Changing an antibody Fv against an OmpR/PhoB-type domain

The target was an OmpR/PhoB-type domain-containing protein from Sphingobium sp., possibly just one domain of it. The site spanned helices, strands and loops, mixing charged side chains with hydrophobic ones.

Target sequence: MPLKVQRGRLMVMSEPWRTFWDGREIPLFGRMESRYLSLLLRFGEVGLGAFEMLLGEDTSARAVPVHMSRLRKALIGKPVKIENIHGWGYRLKMEDNP

Starting Fv: VH: EVQLQQSGAELVKPGASVKLSCKASGYTFTSYFMYWVKQRPGQGPEWIGEIYPGNGDAKFNEKFKSKATLTVDKSSSTAYIQLSSLTSEDSAVYYCSSLQESYSSKELFSYWGQGTTLTVSS VL: DVVMTQTPKFLLVSAGDRVTITCKASQSIFGLVAWYQQKPGQSPKLLIYYAKTRQTGVPDRFTGSGYGTDFTFTISAVQAEDLAVYFCQQLLLPPLTFGGGTKLEIK

A model of the two together, with the target as the first chain:
Amino acid sequence: MPLKVQRGRLMVMSEPWRTFWDGREIPLFGRMESRYLSLLLRFGEVGLGAFEMLLGEDTSARAVPVHMSRLRKALIGKPVKIENIHGWGYRLKMEDNP
Amino acid sequence: EVQLQQSGAELVKPGASVKLSCKASGYTFTSYFMYWVKQRPGQGPEWIGEIYPGNGDAKFNEKFKSKATLTVDKSSSTAYIQLSSLTSEDSAVYYCSSLQESYSSKELFSYWGQGTTLTVSS
Amino acid sequence: DVVMTQTPKFLLVSAGDRVTITCKASQSIFGLVAWYQQKPGQSPKLLIYYAKTRQTGVPDRFTGSGYGTDFTFTISAVQAEDLAVYFCQQLLLPPLTFGGGTKLEIK
């Protein structure tokens, strides 16, 4: 069975990795964006180390900002923001949703 | 200092229901998932389910979906687990726990309550 | 669900021995695993997260490694105070399942 994480109107599932807003799939560039979002949904604030562990040893840590840029673009128009925490990681904010 | 303070031990009869509490302090209660764990003597922990106190959304291990109900009271920063149709198989220690990572700590912390012993006995 | 298969279930060792405990995940969890110590009568304590990162204050004799499905936890020179149950937890997606545990006793 696919694994899932949900916070409010956002849901990520595995097998395959897909992301949904209010039950409608968001077209993402690839599966890594869904994986990154899953960590943000889990923890709210996530350090670079966790995102790097998703990349494996063969991939440059410079890929993290690329995946975040793609994820941000997919969330345009939704009351959700991904903020850079300089020198440490990223934060998910659910605007107008306490 | 983060603390998760759980309610006292319970002795209940089969077929009853029980509601256990977990009061959080030292962090913003509505910002982090709270999950519950069942542990019988000599066994590893079992993840029951979790709740996001900010909106009350709950998700369960399928094994526990018909057994457990998770709720929160934001005003008292307290999470609850209600266990229904109790049997001797429900006798265990129950923990509340929260995994948290933040910029202020720069580490992943795993906070645990002290545990509540539930004994189901005729 | 991700099943975490932990071995061995029990270890009896002498002080100073090297201990190795393994967890195998039923599917890749990348490096998203944690290791806990639970001393008798206590709540679990996090020792290692994201496979290899020691939490501040955890002695250097505790180490972790692995990626994908196969993870190891090592105590390089066991001390009497290390008597506990040890277990892993996958941190990728709920349910955030645990290994069955390894009871460590010292002669």

All structures and binding effects described here were computed, not measured in a laboratory. Binder residues carry H: or L: for the heavy or light chain, target residues have no prefix, and numbering is sequential along each chain.

In the starting model, H:E50 formed a salt bridge with R42, CDR-H3 lay against W88, and the light chain covered hydrophobic residues including W17 and L54. Each design was made from the best one so far, called the reference.

1. H:S102N+H:Y103K+L:L32G improved predicted binding over the start. In CDR-H3, H:Y103 had packed against I85 and W88, with a backbone hydrogen bond to E45. The lysine kept the W88 packing and formed a salt bridge with E45, despite the like charge of R91 nearby. H:N102 gained a backbone hydrogen bond to W88, while the CDR-L1 glycine removed a side chain that had only brushed the target. The pose shifted, adding contacts with F43, G49 and G87 and losing some elsewhere. Charge pairing plausibly helped, though no change was isolated. This design became the reference.

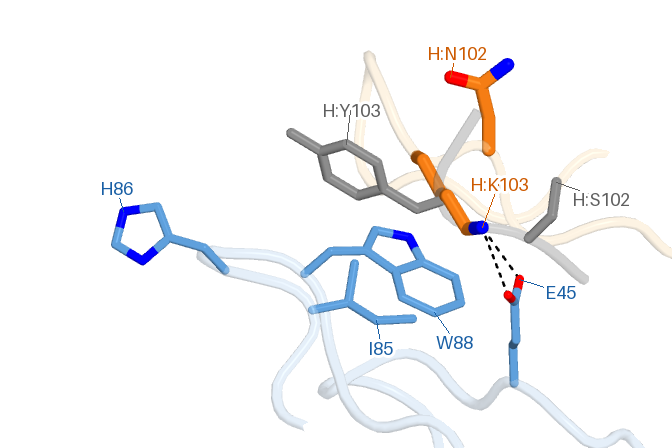
H:Y103K and H:S102N near E45, I85, H86 and W88, with old side chains gray, new ones orange and target residues blue. Each close-up shows one of several predicted models, with close polar atoms joined by dashes; the text follows the consensus of the predictions, so the two can differ.

2. With H:E101L+H:N102L, the predicted hold on the target loosened greatly, and no reliable pose emerged. H:E101 had accepted a hydrogen bond from the G47 backbone and rested against W88. Leucine's side chain cannot make that bond, a likelier cost than the change at H:102, whose bond came from its backbone.

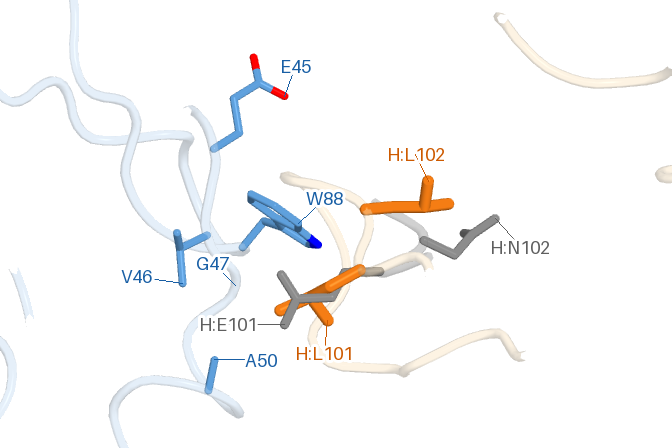
H:E101L and H:N102L overlaid on the reference pose, near E45, G47 and W88.

3. After H:Y35A+H:E101K+L:Y50A, predicted affinity was far lower, with the Fv's placement uncertain. Lysine reversed the charge beside G47 and could not accept its hydrogen bond. The alanines removed a CDR-L2 ring lying across G49, A50 and M53 and a CDR-H1 ring grazing R42. Any of these losses could have mattered.

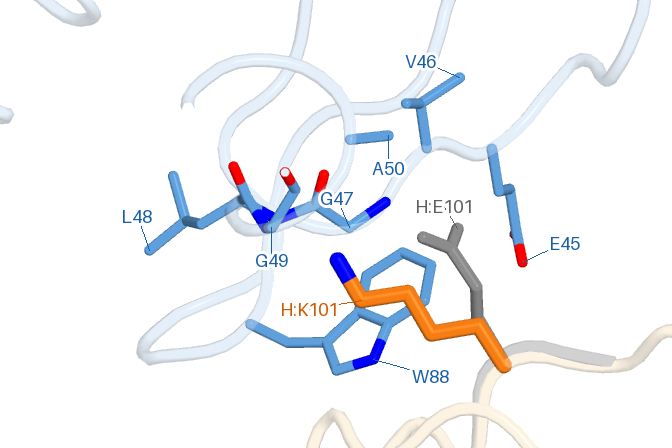
H:E101K overlaid on the reference pose, near V46, G47 and W88.

4. Provided H:K103H+L:G32I was present, the hold was expected to loosen sharply, and the model settled on no clear arrangement. Histidine, shorter and mostly uncharged, was a poor substitute for lysine opposite E45. Isoleucine may also have crowded M53, which the glycine had only skimmed.

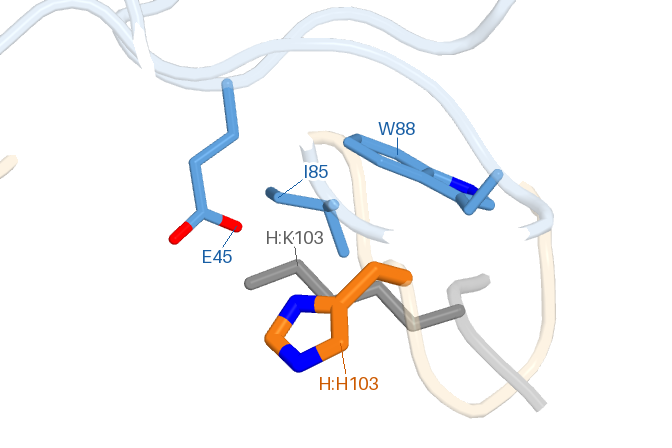
H:K103H beside E45, I85 and W88.

5. Variant L:I29F+L:L92I had much lower predicted affinity than the reference and no dependable pose. L:I29 in CDR-L1 had lightly touched M53, and L:L92 in CDR-L3 both M53 and L54. These faint contacts did not explain the loss, though a larger ring or branching nearer the backbone might have disturbed the loops.

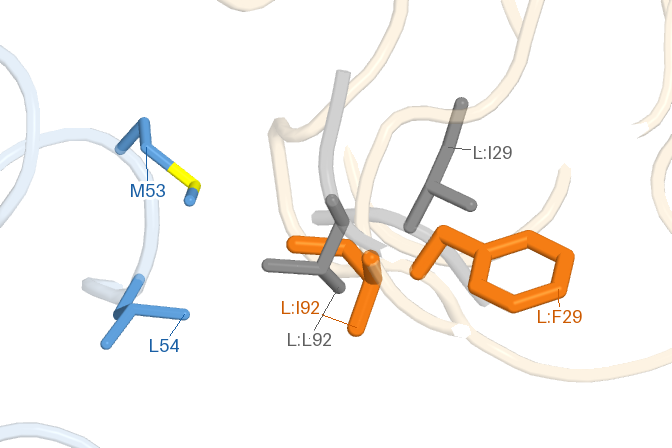
L:L92I and L:I29F beside M53 and L54.

6. The modeled complex suggested that H:F33I+H:Y35F+L:G32K greatly loosened binding, leaving the pose unresolved. H:F33 in CDR-H1 had packed against R42 and F43, partners well suited to an aromatic face that isoleucine lacks. The other changes removed a hydroxyl from a residue grazing R42 and put a long, charged chain near hydrophobic M53.

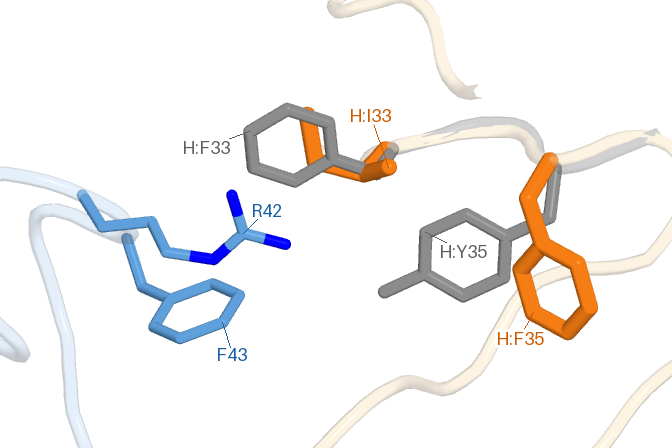
H:F33I and H:Y35F overlaid on the reference pose, near R42 and F43.

7. H:S110A+L:L92M improved predicted binding. Leucine had only brushed M53 and L54, whereas methionine packed against both, probably because its longer, flexible chain reached this hydrophobic patch more easily. H:110 in CDR-H3 made no lasting target contact as either residue, although an indirect contribution remained possible. Both changes were carried into the new reference.

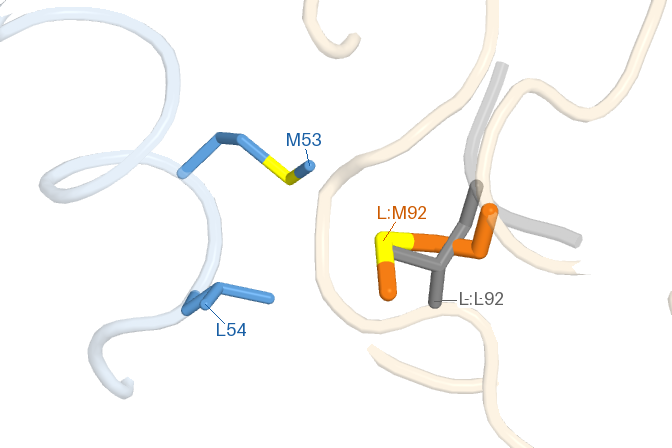
L:L92M beside M53 and L54.

8. With H:K106T+L:Y50R+L:K52R, the computed hold loosened greatly, and no credible pose remained. H:K106 in CDR-H3 had lain along W88 and hydrogen-bonded to the G87 backbone, a span threonine was probably too short to cover. Arginine at L:50 brought charge to the nonpolar surface of G49, A50 and M53. L:K52 had made no persistent contact.

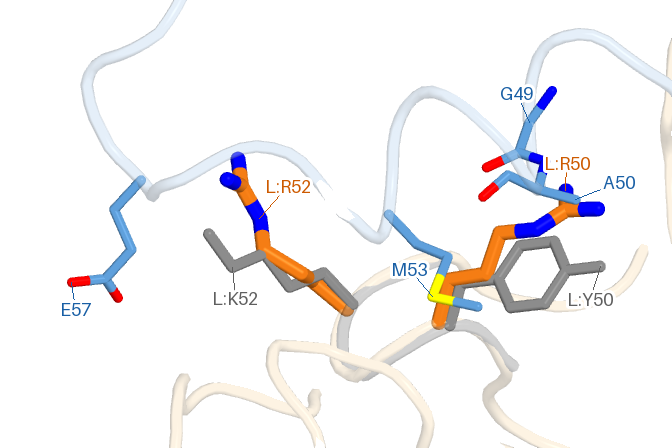
L:Y50R and L:K52R overlaid on the reference pose, near G49, A50, M53 and E57.

9. After H:K103Y+L:F30L+L:M92L, predicted affinity was much lower, and the Fv could not be placed with confidence. Two changes restored starting residues, giving up the charge that paired with E45 and the methionine that packed on M53 and L54. The third shrank a CDR-L1 side chain that had rested against R35 and L54. Their costs could not be separated.

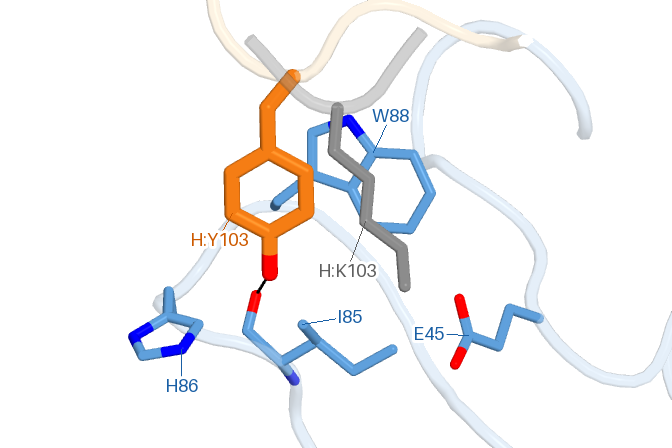
H:K103Y beside E45, I85, H86 and W88.

10. With H:Y35W+L:Q27K+L:M92S present, the hold was expected to weaken greatly, and the pose became uncertain. Small, polar serine could hardly reproduce methionine's packing on M53 and L54, and tryptophan added bulk near R42. Lysine at L:27 in CDR-L1 might have suited E15, which the glutamine had grazed, but any benefit went unseen.

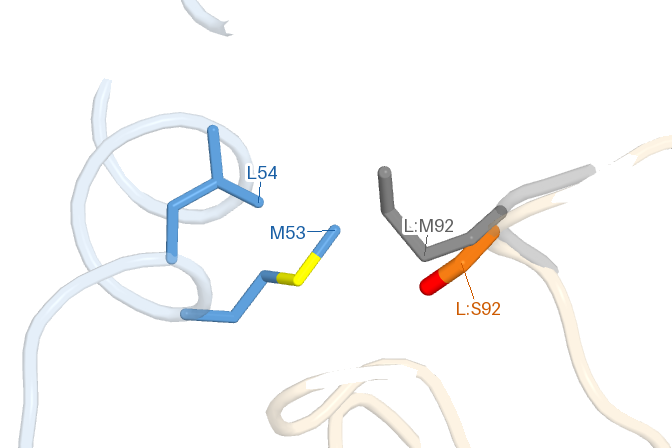
L:M92S overlaid on the reference pose, near M53 and L54.

11. Variant L:G31W+L:Y50V fell far below the reference in predicted affinity, without a well-defined complex. L:G31 in CDR-L1 had formed a backbone-to-backbone hydrogen bond with M53, a close approach that tryptophan could obstruct. Valine offered much less surface than tyrosine for covering G49, A50 and M53.

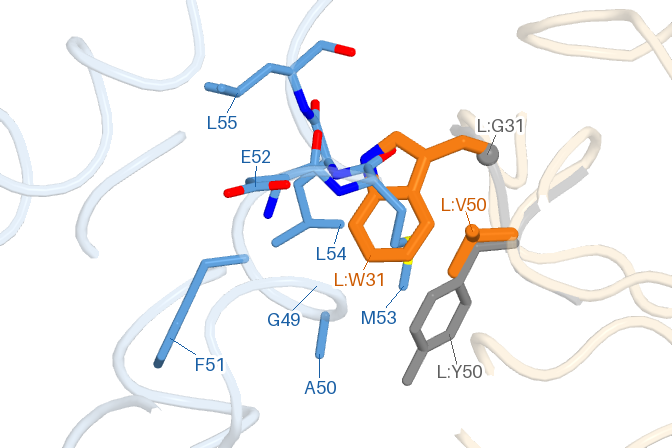
L:Y50V and L:G31W overlaid on the reference pose, near G49, A50, M53 and L54.

12. Modeling suggested that H:F33M+L:G32L+L:P94F loosened binding severely, with no trustworthy pose. Methionine removed the ring against R42 and F43, and phenylalanine replaced a compact CDR-L3 proline that also packed on R42. Leucine at L:32 had been accommodated at the start, but may have fitted the shifted pose less well.

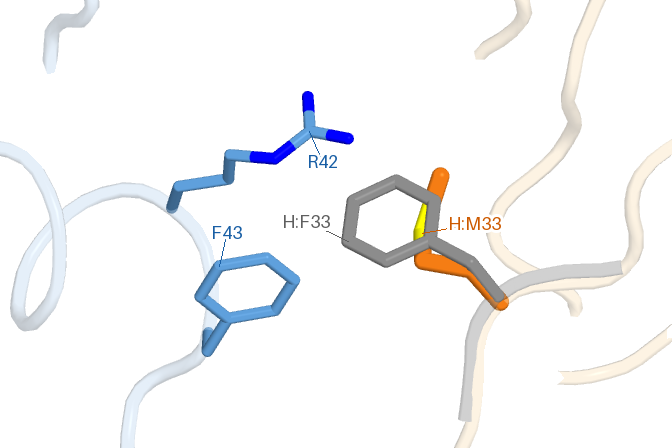
H:F33M overlaid on the reference pose, near R42 and F43.

13. H:E101R+L:L93S+L:L96N greatly reduced predicted binding and left the arrangement unsettled. Arginine, like leucine and lysine before it, lacked a side-chain acceptor for the G47 backbone. In CDR-L3, polar residues replaced one leucine packed against L3 and W17 and another lightly touching R42, so lost hydrophobic contact may have contributed.

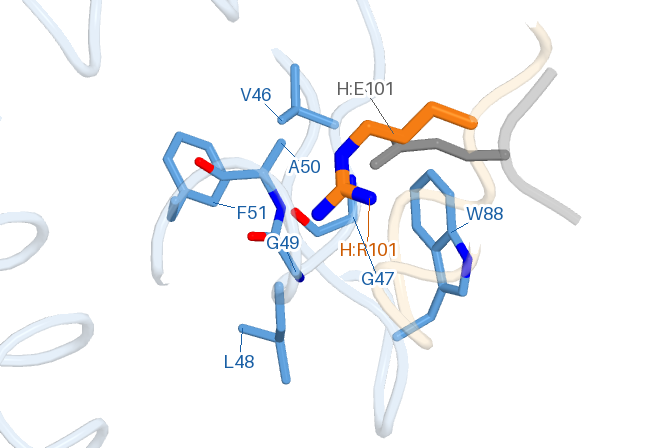
H:E101R overlaid on the reference pose, near V46, G47 and W88.

14. With H:F33I+H:K106P, the predicted hold was far looser, and no convincing pose was found. The ring against R42 and F43 was again removed. Proline lacked lysine's reach toward G87 and W88 and may also have constrained CDR-H3.

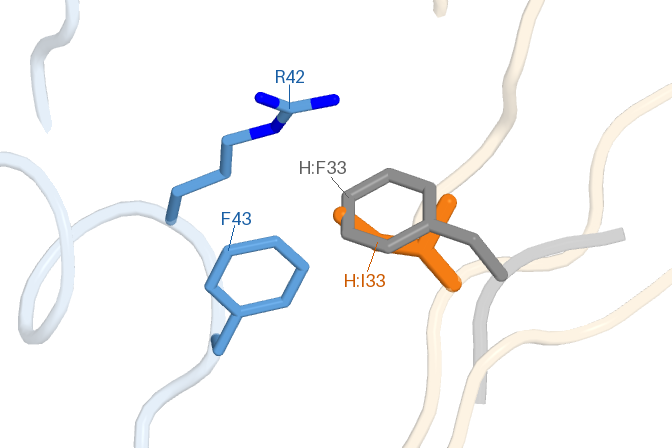
H:F33I beside R42 and F43.

15. After L:K52P+L:L93G, predicted affinity was far lower, and the Fv adopted a different pose. Leucine at L:93 had packed against L3 and W17, but the glycine merely grazed F43 and E45, suggesting the loss of a hydrophobic anchor. L:52 made no steady contact before or after, though proline could have altered CDR-L2.

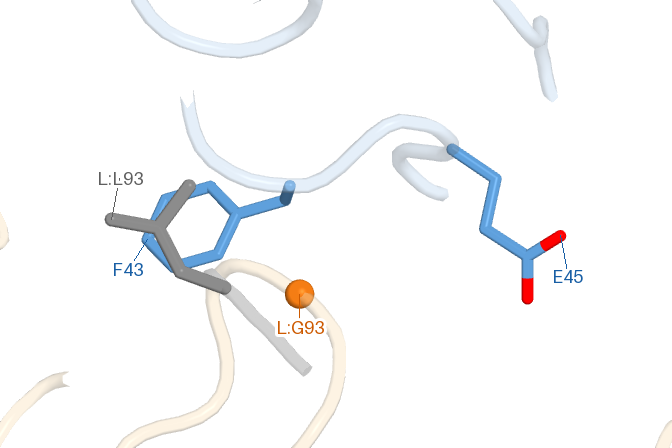
L:L93G near F43 and E45, with the old binder overlaid on the new pose.

16. Provided H:N102I+L:L93F was present, the hold was predicted to tighten. Phenylalanine kept the packing against L3 and W17, where its broader aromatic surface plausibly fitted better than leucine. H:I102 only brushed W88, losing the backbone hydrogen bond, and L:M92 no longer packed on M53. Neither contact was therefore indispensable, although the gain could not be assigned to one change. This design became the reference.

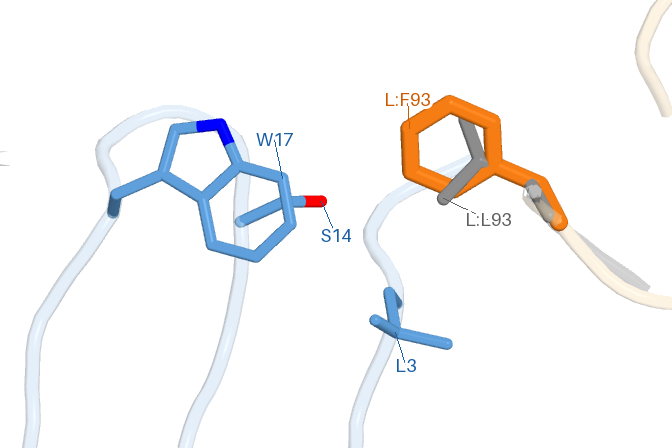
L:L93F beside L3, S14 and W17.

17. Variant L:Y50V+L:L96N had much lower predicted affinity and no reliable placement. Valine again replaced the ring covering G49, A50 and M53, while asparagine altered only a slight contact with R42. The tyrosine seemed the likelier loss, but neither was tested alone.

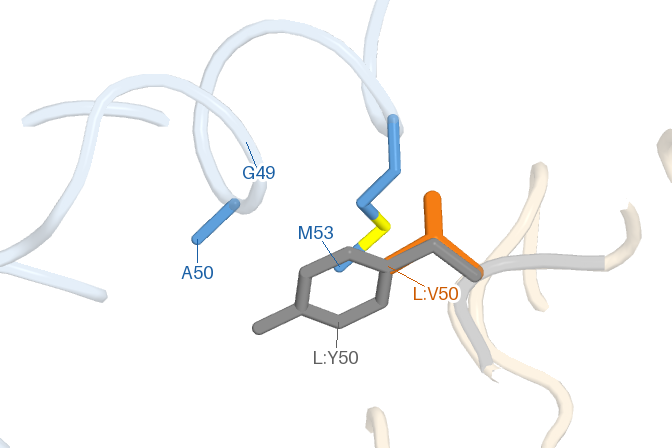
L:Y50V overlaid on the reference pose, near G49, A50 and M53.

Design 16 was the best overall, with a confidently modeled interface and far better predicted binding than the start. It carried H:S102I+H:Y103K+H:S110A+L:L32G+L:L92M+L:L93F.

Final Fv: VH: EVQLQQSGAELVKPGASVKLSCKASGYTFTSYFMYWVKQRPGQGPEWIGEIYPGNGDAKFNEKFKSKATLTVDKSSSTAYIQLSSLTSEDSAVYYCSSLQEIKSSKELFAYWGQGTTLTVSS VL: DVVMTQTPKFLLVSAGDRVTITCKASQSIFGGVAWYQQKPGQSPKLLIYYAKTRQTGVPDRFTGSGYGTDFTFTISAVQAEDLAVYFCQQLMFPPLTFGGGTKLEIK

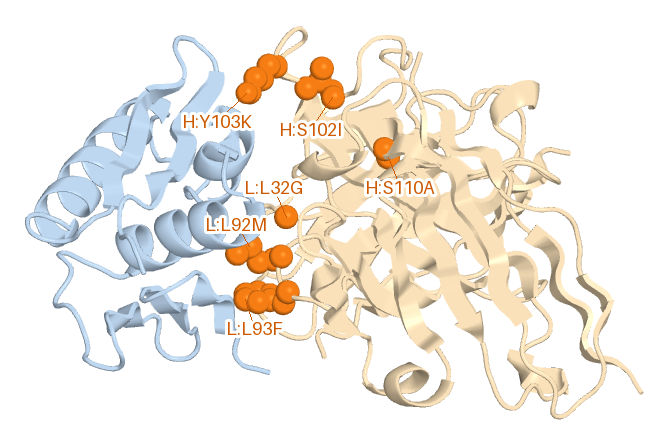
The final complex, with the target pale blue, the binder pale orange and side chains differing from the start as orange spheres.

Because changes always came in groups, the preferences of single positions remained inferences. On the heavy chain, the predictions favored an acid at H:50 for R42, an aromatic ring at H:33 against R42 and F43, and glutamate at H:101 for the G47 backbone. Lysines at H:103 and H:106 suited W88, their tips reaching E45 and the G87 backbone, respectively.

On the light chain, they favored rings at L:30 against W17, R35 and L54, at L:50 over G49, A50 and M53, and at L:93 against L3 and W17. Methionine at L:92 suited L54, and glycines at L:31 and L:32 left room near M53. The final interface also included L:P94 against R42, L:Q27 hydrogen-bonded to E15, and framework L:Y67 along L54 to E57. The predictions disfavored designs that removed these rings, added bulk at the glycines, put positive charge at H:101, or placed small or polar residues at L:92 and L:93.